# Substitutions in a nanobody directed at UPF0235 protein SMC1_03020

The target is the bacterial UPF0235 protein SMC1_03020.

Target sequence: MRISVRVIPGSSRSDVEPGDPWRVHVHARPAEGKANEELLQILSRHFGVARSAVRILRGHASRSKTVEIGLEDTAMAEDTR

Starting nanobody, numbered sequentially along the chain: QVQLVESGGGLVQAGGSLRLSCAASGSLVSDYVMGWYRQAPGKQRELVAAIFLGGYIAYADSVKGRFTISRDNAKNTVYLQMNSLKPGDTAVYYCNLRQVIGDEVFSYWGQGTQVTVSS

This is the structural model for those sequences.
Amino acid sequence: MRISVRVIPGSSRSDVEPGDPWRVHVHARPAEGKANEELLQILSRHFGVARSAVRILRGHASRSKTVEIGLEDTAMAEDTR
Amino acid sequence: QVQLVESGGGLVQAGGSLRLSCAASGSLVSDYVMGWYRQAPGKQRELVAAIFLGGYIAYADSVKGRFTISRDNAKNTVYLQMNSLKPGDTAVYYCNLRQVIGDEVFSYWGQGTQVTVSS
Repeated sequence: MRISVRVIPGSSRSDVEPGDPWRVHVHARPAEGKANEELLQILSRHFGVARSAVRILRGHASRSKTVEIGLEDTAMAEDTR
Repeated sequence: QVQLVESGGGLVQAGGSLRLSCAASGSLVSDYVMGWYRQAPGKQRELVAAIFLGGYIAYADSVKGRFTISRDNAKNTVYLQMNSLKPGDTAVYYCNLRQVIGDEVFSYWGQGTQVTVSS
């Protein structure tokens, strides 16, 4: 599953708003350089998939991103750790 | 401890309908990402339908317009309404609840229910 994402940095809350694009609020500020890591963790939690199943395909340095969510077989994976 | 019990599978002729149920205990279904998966003999398990956090719903392309996922929070139960069934829908159907806490994925499965669609 591929989605378009607009990252909203410096937010007081983490929040996910479905749409085209998906609007994702992150705490990380633009200057901190950690917004991508927080984005992946938020989407991992929201879609219920491993962190490694969430990948930025395009727009690593942009607030507008293309993200892939690996939904197939992720729910059958036992917690390997 | 989360436990899931599927029901509603069976034998049906092509064009028919079935409603699958997944009754949960030990947790509220509303706190989890919920999904129906299916596995036909000799094939990989595939996602059929999911309800994500916040209520967003996704379907596999092969079932869009024919299947409907829903939940009833009062009964703590997730449903899959399957209409216009085809022989290709024959599989074991599994209910799944998932939650991510930190870096860890916690996933719970039912035993599965057989759906057989005859021509």

All structures and effects on binding described here are computed predictions, and none is a measurement.

## CDR3 and CDR2 loop positions

With the starting nanobody as the parent sequence, p.Phe106Tyr keeps predicted affinity at about baseline. Neither ring at this CDR3 position makes a steady contact with the target, so the added hydroxyl has no evident partner. The substitution is not retained.

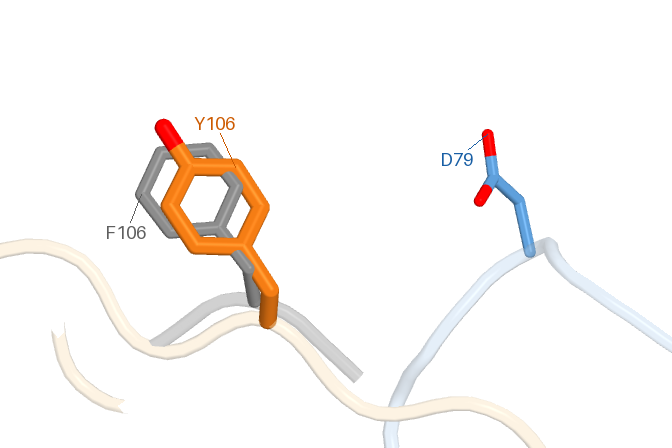
Binder p.Phe106Tyr near target Asp79, with the old side chain gray, the new one orange and target residues blue. These views use one predicted model apiece and draw its polar contacts as dashes; some don't hold up in repeat predictions, and the text doesn't count them.

The next design examines p.Leu53Arg in CDR2, and predicted binding is greatly diminished. Binder Leu53 lies against the target's helical residues Arg45 and His46, and its backbone hydrogen-bonds to His46. The arginine variant has no reliably placed complex. A positive charge beside target Arg45 is a plausible liability, and leucine stays.

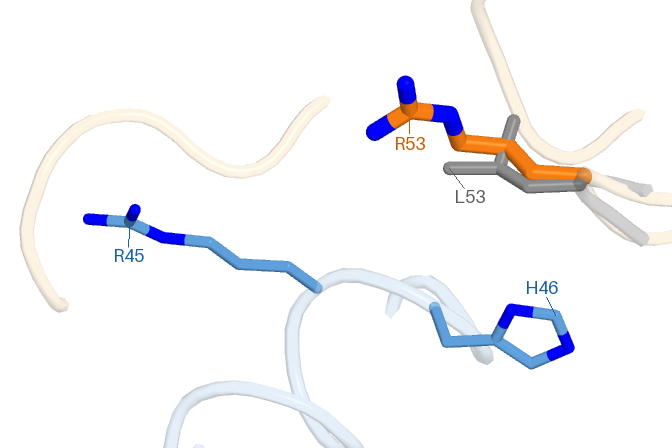
Binder p.Leu53Arg with target Arg45 and His46.

Bearing p.Leu53Ile, the binder is predicted to bind less strongly. Its position on the target is again uncertain, so the new contacts cannot be read. Isoleucine keeps the size and hydrophobicity of leucine but branches nearer the backbone, which suggests that shape matters here. The parent sequence is unchanged.

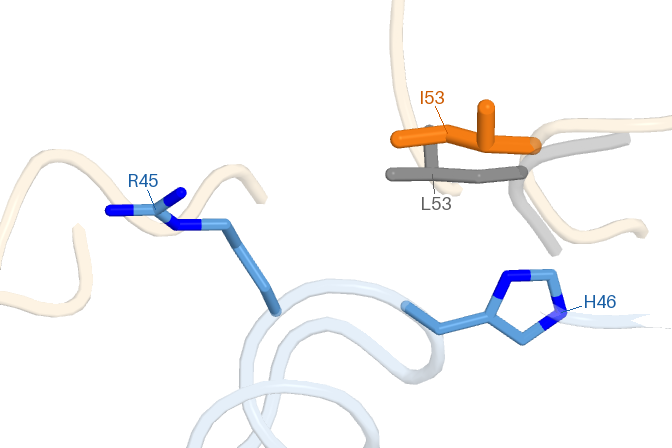
Binder p.Leu53Ile with target Arg45 and His46.

## The surface around target Phe47

With p.Val33Ile in CDR1, the binder is expected to underperform the parent sequence. Binder Val33 rests on target Phe47 and Gly48, where the helix gives way to a loop. Isoleucine keeps only the Phe47 contact. Glycine allows a close approach, which a longer side chain may obstruct, and valine is kept.

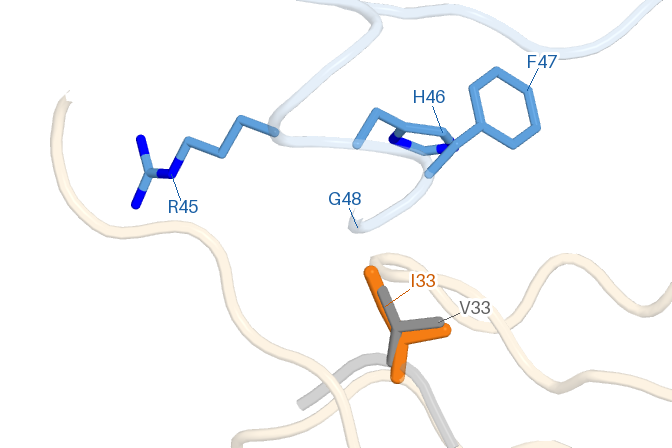
Binder p.Val33Ile with target Phe47, Gly48 and neighboring residues.

In the p.Phe52Val variant, the modelled hold on the target is stronger. Phe52, in the binder's CDR2, contacts target Phe47 and Leu71, whereas valine contacts His46 and Phe47. The smaller side chain gives up Leu71 but, in this background, may let CDR2 settle against the end of the helix. This design becomes the parent sequence.

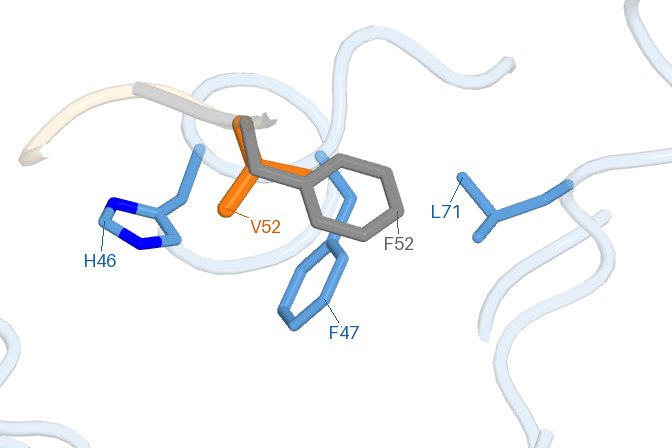
Binder p.Phe52Val with target His46, Phe47 and Leu71.

## The CDR loops along the target helix

For p.Tyr56Val/p.Val100Thr, predicted binding deteriorates sharply relative to the parent sequence. In the binder, Tyr56 of CDR2 covers a largely nonpolar patch formed by target Met1, Pro18 and Trp22, while Val100 of CDR3 sits on target Ser44, Arg45 and Gly48. The variant yields no dependable binding geometry. Removing the ring, adding a hydroxyl at position 100, or both could be responsible, and neither substitution is kept.

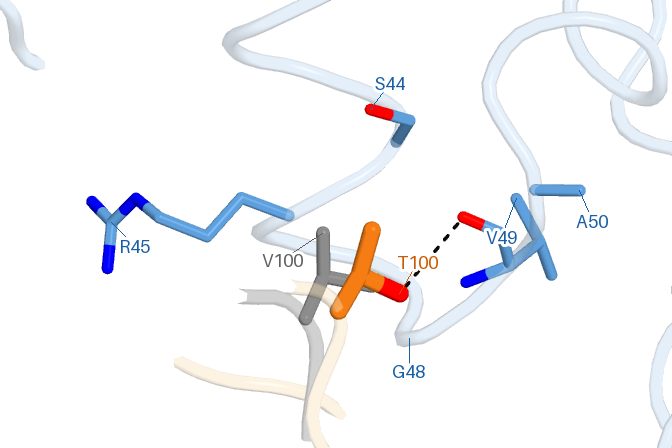
Binder p.Val100Thr with target Ser44, Arg45 and Gly48 to Ala50.

Against the same baseline, p.Leu28Ile lowers predicted affinity greatly. Neither residue at this CDR1 position contacts the target steadily. Elsewhere, binder Val33 loses target Gly48, binder Val100 loses Ser44 and Gly48, and binder Tyr56 gains Phe47. The effect therefore seems indirect, perhaps a change in CDR1 conformation that shifts the adjacent loops. Leucine remains.

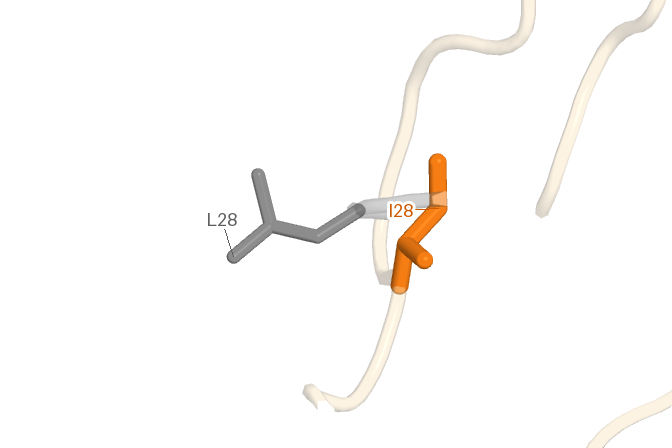
Binder p.Leu28Ile, with the old binder laid onto the new pose and no target residue near enough to draw.

The following design examines p.Leu53Gly/p.Arg98Lys, which severely diminishes computed binding. In the parent sequence, binder Leu53 contacts target Arg45 and His46 and makes backbone hydrogen bonds with His46. Binder Arg98, in CDR3, hydrogen-bonds to the backbone of target Phe47 and Gly48 and lies against Gly48 and Thr74.

No credible complex emerges for the variant. Glycine removes a packing side chain, and lysine keeps the charge but lacks the guanidinium group that readily bridges backbone carbonyls. Their contributions cannot be separated, and both are discarded.

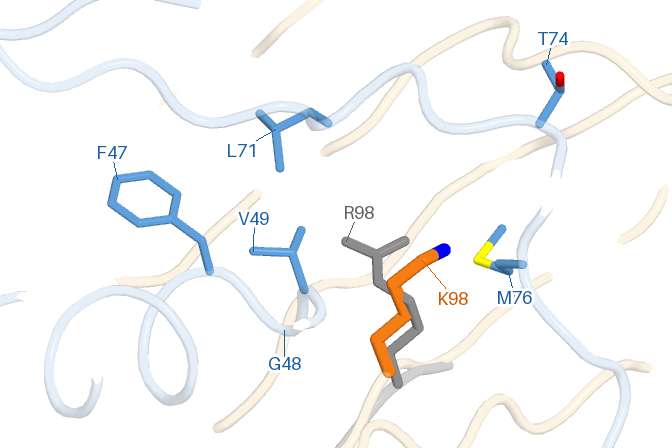
Binder p.Arg98Lys with target Phe47, Gly48, Thr74 and neighboring residues.

Bearing p.Leu53Ile, now alongside Val52, the binder is predicted to bind less strongly. Isoleucine preserves the backbone hydrogen bonds and packing with target His46 but no longer reaches Arg45, while framework Tyr37 of the binder gains target Thr74. The result again suggests that the shape of leucine suits this helix better, and the parent sequence stands.

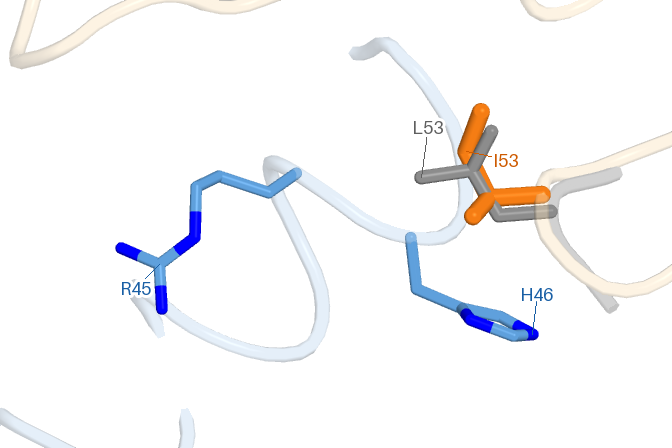
Binder p.Leu53Ile in the Val52 background, with target Arg45 and His46.

With p.Val33Gln in place, the binder falls far short of the parent sequence in predicted binding. The valine contacts with target Phe47 and Gly48 give way to an arrangement too uncertain to interpret. Glutamine is polar and, like isoleucine, larger than valine, so both results fit a confined, nonpolar site. Val33 is retained.

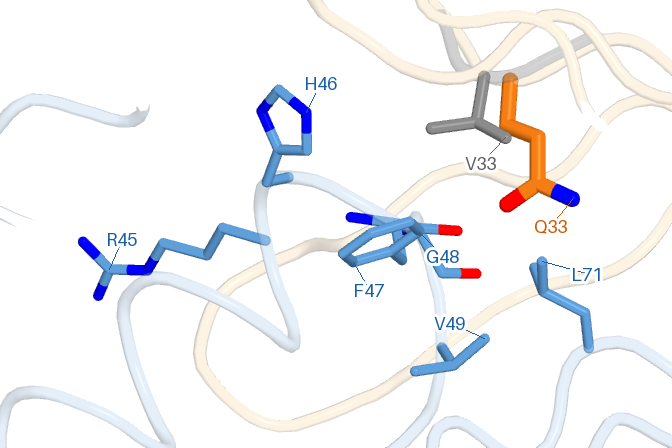
Binder p.Val33Gln with target Phe47, Gly48 and surrounding residues.

In the p.Gly54Ser variant, the computed hold on the target is stronger. Gly54, in the binder's CDR2, only grazes target His46. Serine hydrogen-bonds to His46 through both its side chain and its backbone, and also contacts target Pro18. Binder Leu53 gives up one of its backbone hydrogen bonds to His46, but the small hydroxyl side chain appears to more than compensate. This design becomes the parent sequence.

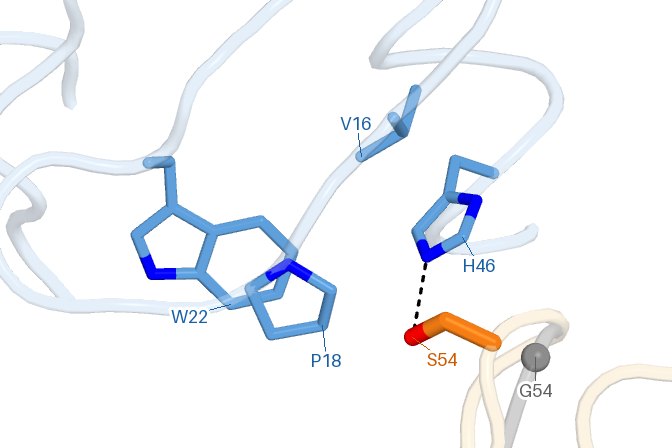
Binder p.Gly54Ser with target Val16, Pro18, Trp22 and His46.

## The rim of the interface and the CDR2 face

For p.Phe106Tyr in the Ser54 background, predicted binding persists essentially unchanged. Binder Phe106 now contacts Thr80 in the target's C-terminal tail, and tyrosine does the same without adding a hydrogen bond. Binder Leu53 loses target Arg45 at no apparent cost, so that contact alone may not explain the earlier preference for leucine. Phenylalanine stays.

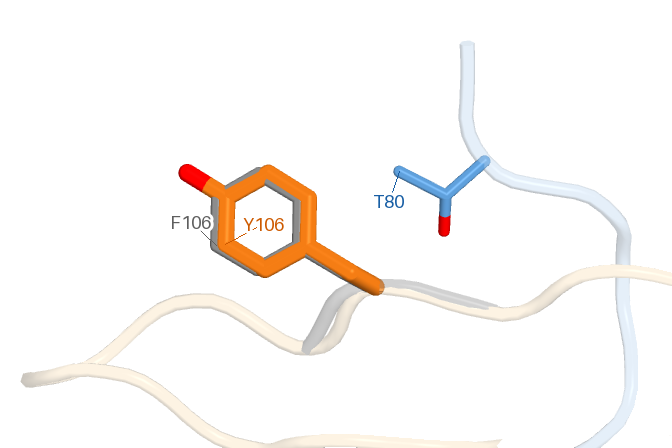
Binder p.Phe106Tyr with target Thr80.

Relative to the parent sequence, p.Val29Ile leaves predicted affinity near baseline. This CDR1 position has no steady target contact with either side chain. Binder framework residues Tyr37 and Trp109 both gain contact with target Thr74, without a discernible benefit. The substitution is not carried forward.

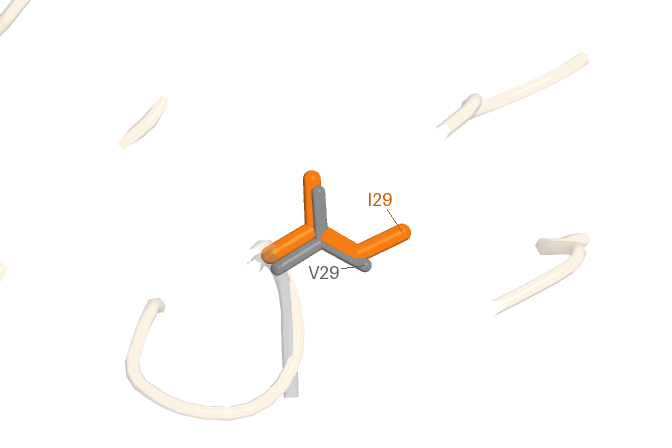
Binder p.Val29Ile, with no target residue near enough to draw.

The next design examines p.Val52Phe/p.Ala58Lys, both in CDR2, and predicted binding is enhanced. The restored binder Phe52 keeps the valine's contacts with target His46 and Phe47 and adds Leu71. Binder Ala58 scarcely reaches target Met1 and Leu71, whereas lysine lies against both, presumably through its aliphatic stem. Binder Ser54 also gains packing on His46.

The pair appears to fill the surface around target Leu71 more completely, although neither substitution can be credited alone. Given the earlier result for valine, the preferred residue at position 52 may depend on its neighbors. Both substitutions enter the parent sequence.

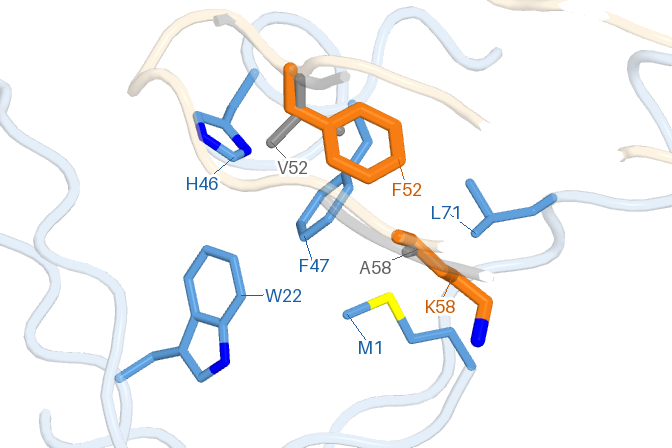
Binder p.Val52Phe/p.Ala58Lys with target Met1, Trp22, His46, Phe47 and Leu71.

Bearing p.Asp103Trp in CDR3, the binder is predicted to bind with about the same strength. Aspartate makes only marginal contact with target Arg51, while tryptophan packs against it. An indole can stack on arginine, but any gain may be offset by removing a nearby negative charge. Aspartate is kept.

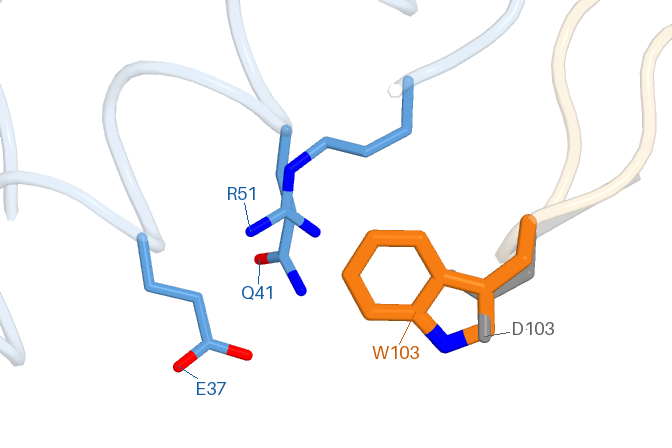
Binder p.Asp103Trp with target Glu37, Gln41 and Arg51.

With p.Leu53Ile/p.Tyr56His in place, the binder is expected to underperform the parent sequence by a wide margin. Binder Ile53 contacts target Arg45 and His46 but lacks the leucine's backbone-to-backbone hydrogen bond with His46. Binder His56 keeps target Pro18 and Trp22 but loses Met1. Binder Ser54 also loses its packing and backbone hydrogen bond with His46, and binder Tyr37 loses target Ala75.

CDR2 thus seems to loosen at several points. Isoleucine alone is unfavorable in earlier backgrounds, so the share due to the smaller, more polar histidine is unknown. Neither substitution is retained.

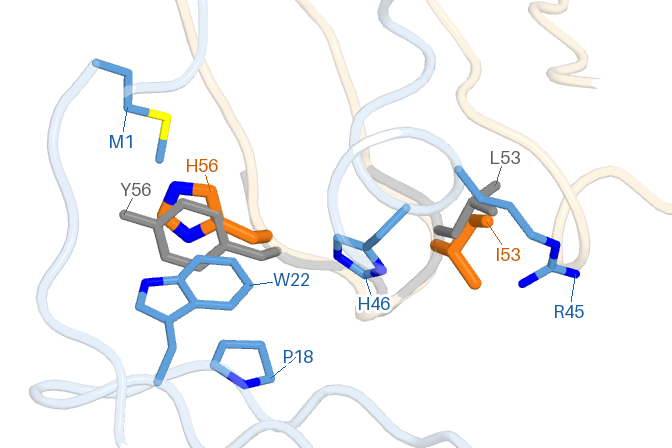
Binder p.Leu53Ile/p.Tyr56His with target Met1, Pro18, Trp22, Arg45 and His46.

In the p.Val105Ala variant, the modelled hold on the target is weaker. Both side chains at this CDR3 position contact target Ala50, but alanine offers less nonpolar surface. Binder Tyr37 and Trp109 lose target Ala75, while binder Arg98 gains Met76, suggesting a shift in how the target's C-terminal region meets the framework. Valine stays.

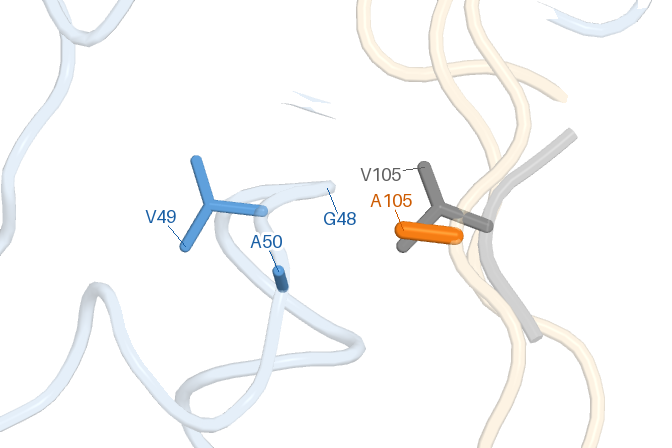
Binder p.Val105Ala with target Gly48, Val49 and Ala50.

## What the target asks of a binder

The best design overall carries p.Gly54Ser/p.Ala58Lys, with position 52 back at its original phenylalanine. Its interface is modelled with confidence, and its predicted binding is far better than that of the starting nanobody.

Final sequence: QVQLVESGGGLVQAGGSLRLSCAASGSLVSDYVMGWYRQAPGKQRELVAAIFLSGYIKYADSVKGRFTISRDNAKNTVYLQMNSLKPGDTAVYYCNLRQVIGDEVFSYWGQGTQVTVSS

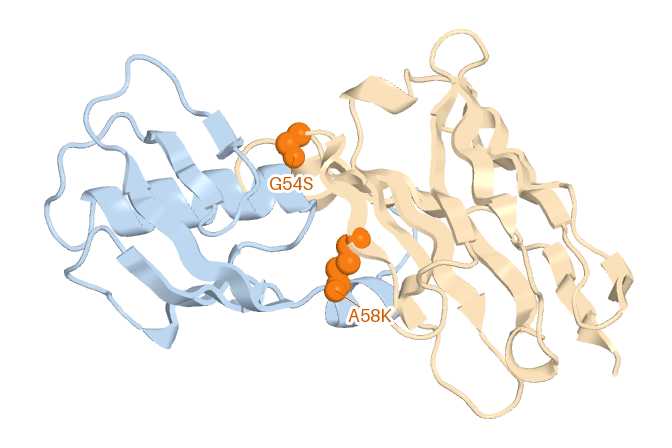
The final complex, with the target pale blue, the binder pale orange and side chains that differ from the start as orange spheres.

The predictions favor a close fit around target Ser44 to Gly48, the end of a helix and the turn after it. On the binder, they favor compact Val33 against Phe47 and Gly48, Leu53 against Arg45 and His46, and the small hydrogen-bonding Ser54 at His46. Binder Arg98 bonds to the Gly48 backbone and Val100 covers the helix end, although each is substituted only together with another residue.

Beside this center, the predictions favor broad packing on target Met1, Pro18, Trp22 and Leu71, supplied by binder Tyr56 and the Phe52 and Lys58 pair. Valine is preferred to alanine at binder position 105, over target Ala50. The target's C-terminal region meets binder Tyr37 and residues 106 to 109, including hydrogen bonds from Tyr37 to Thr74, Ser107 to Thr80 and Trp109 to the Ala77 backbone. Of these binder positions, only 106 is varied.

The predictions disfavor larger or polar residues at binder position 33, isoleucine or arginine at 53, and the paired substitutions that remove Tyr56 or Arg98. They also disfavor isoleucine at 28, despite the lack of a steady target contact there. Positions 29, 103 and 106 tolerate the substitutions tried, with no predicted gain.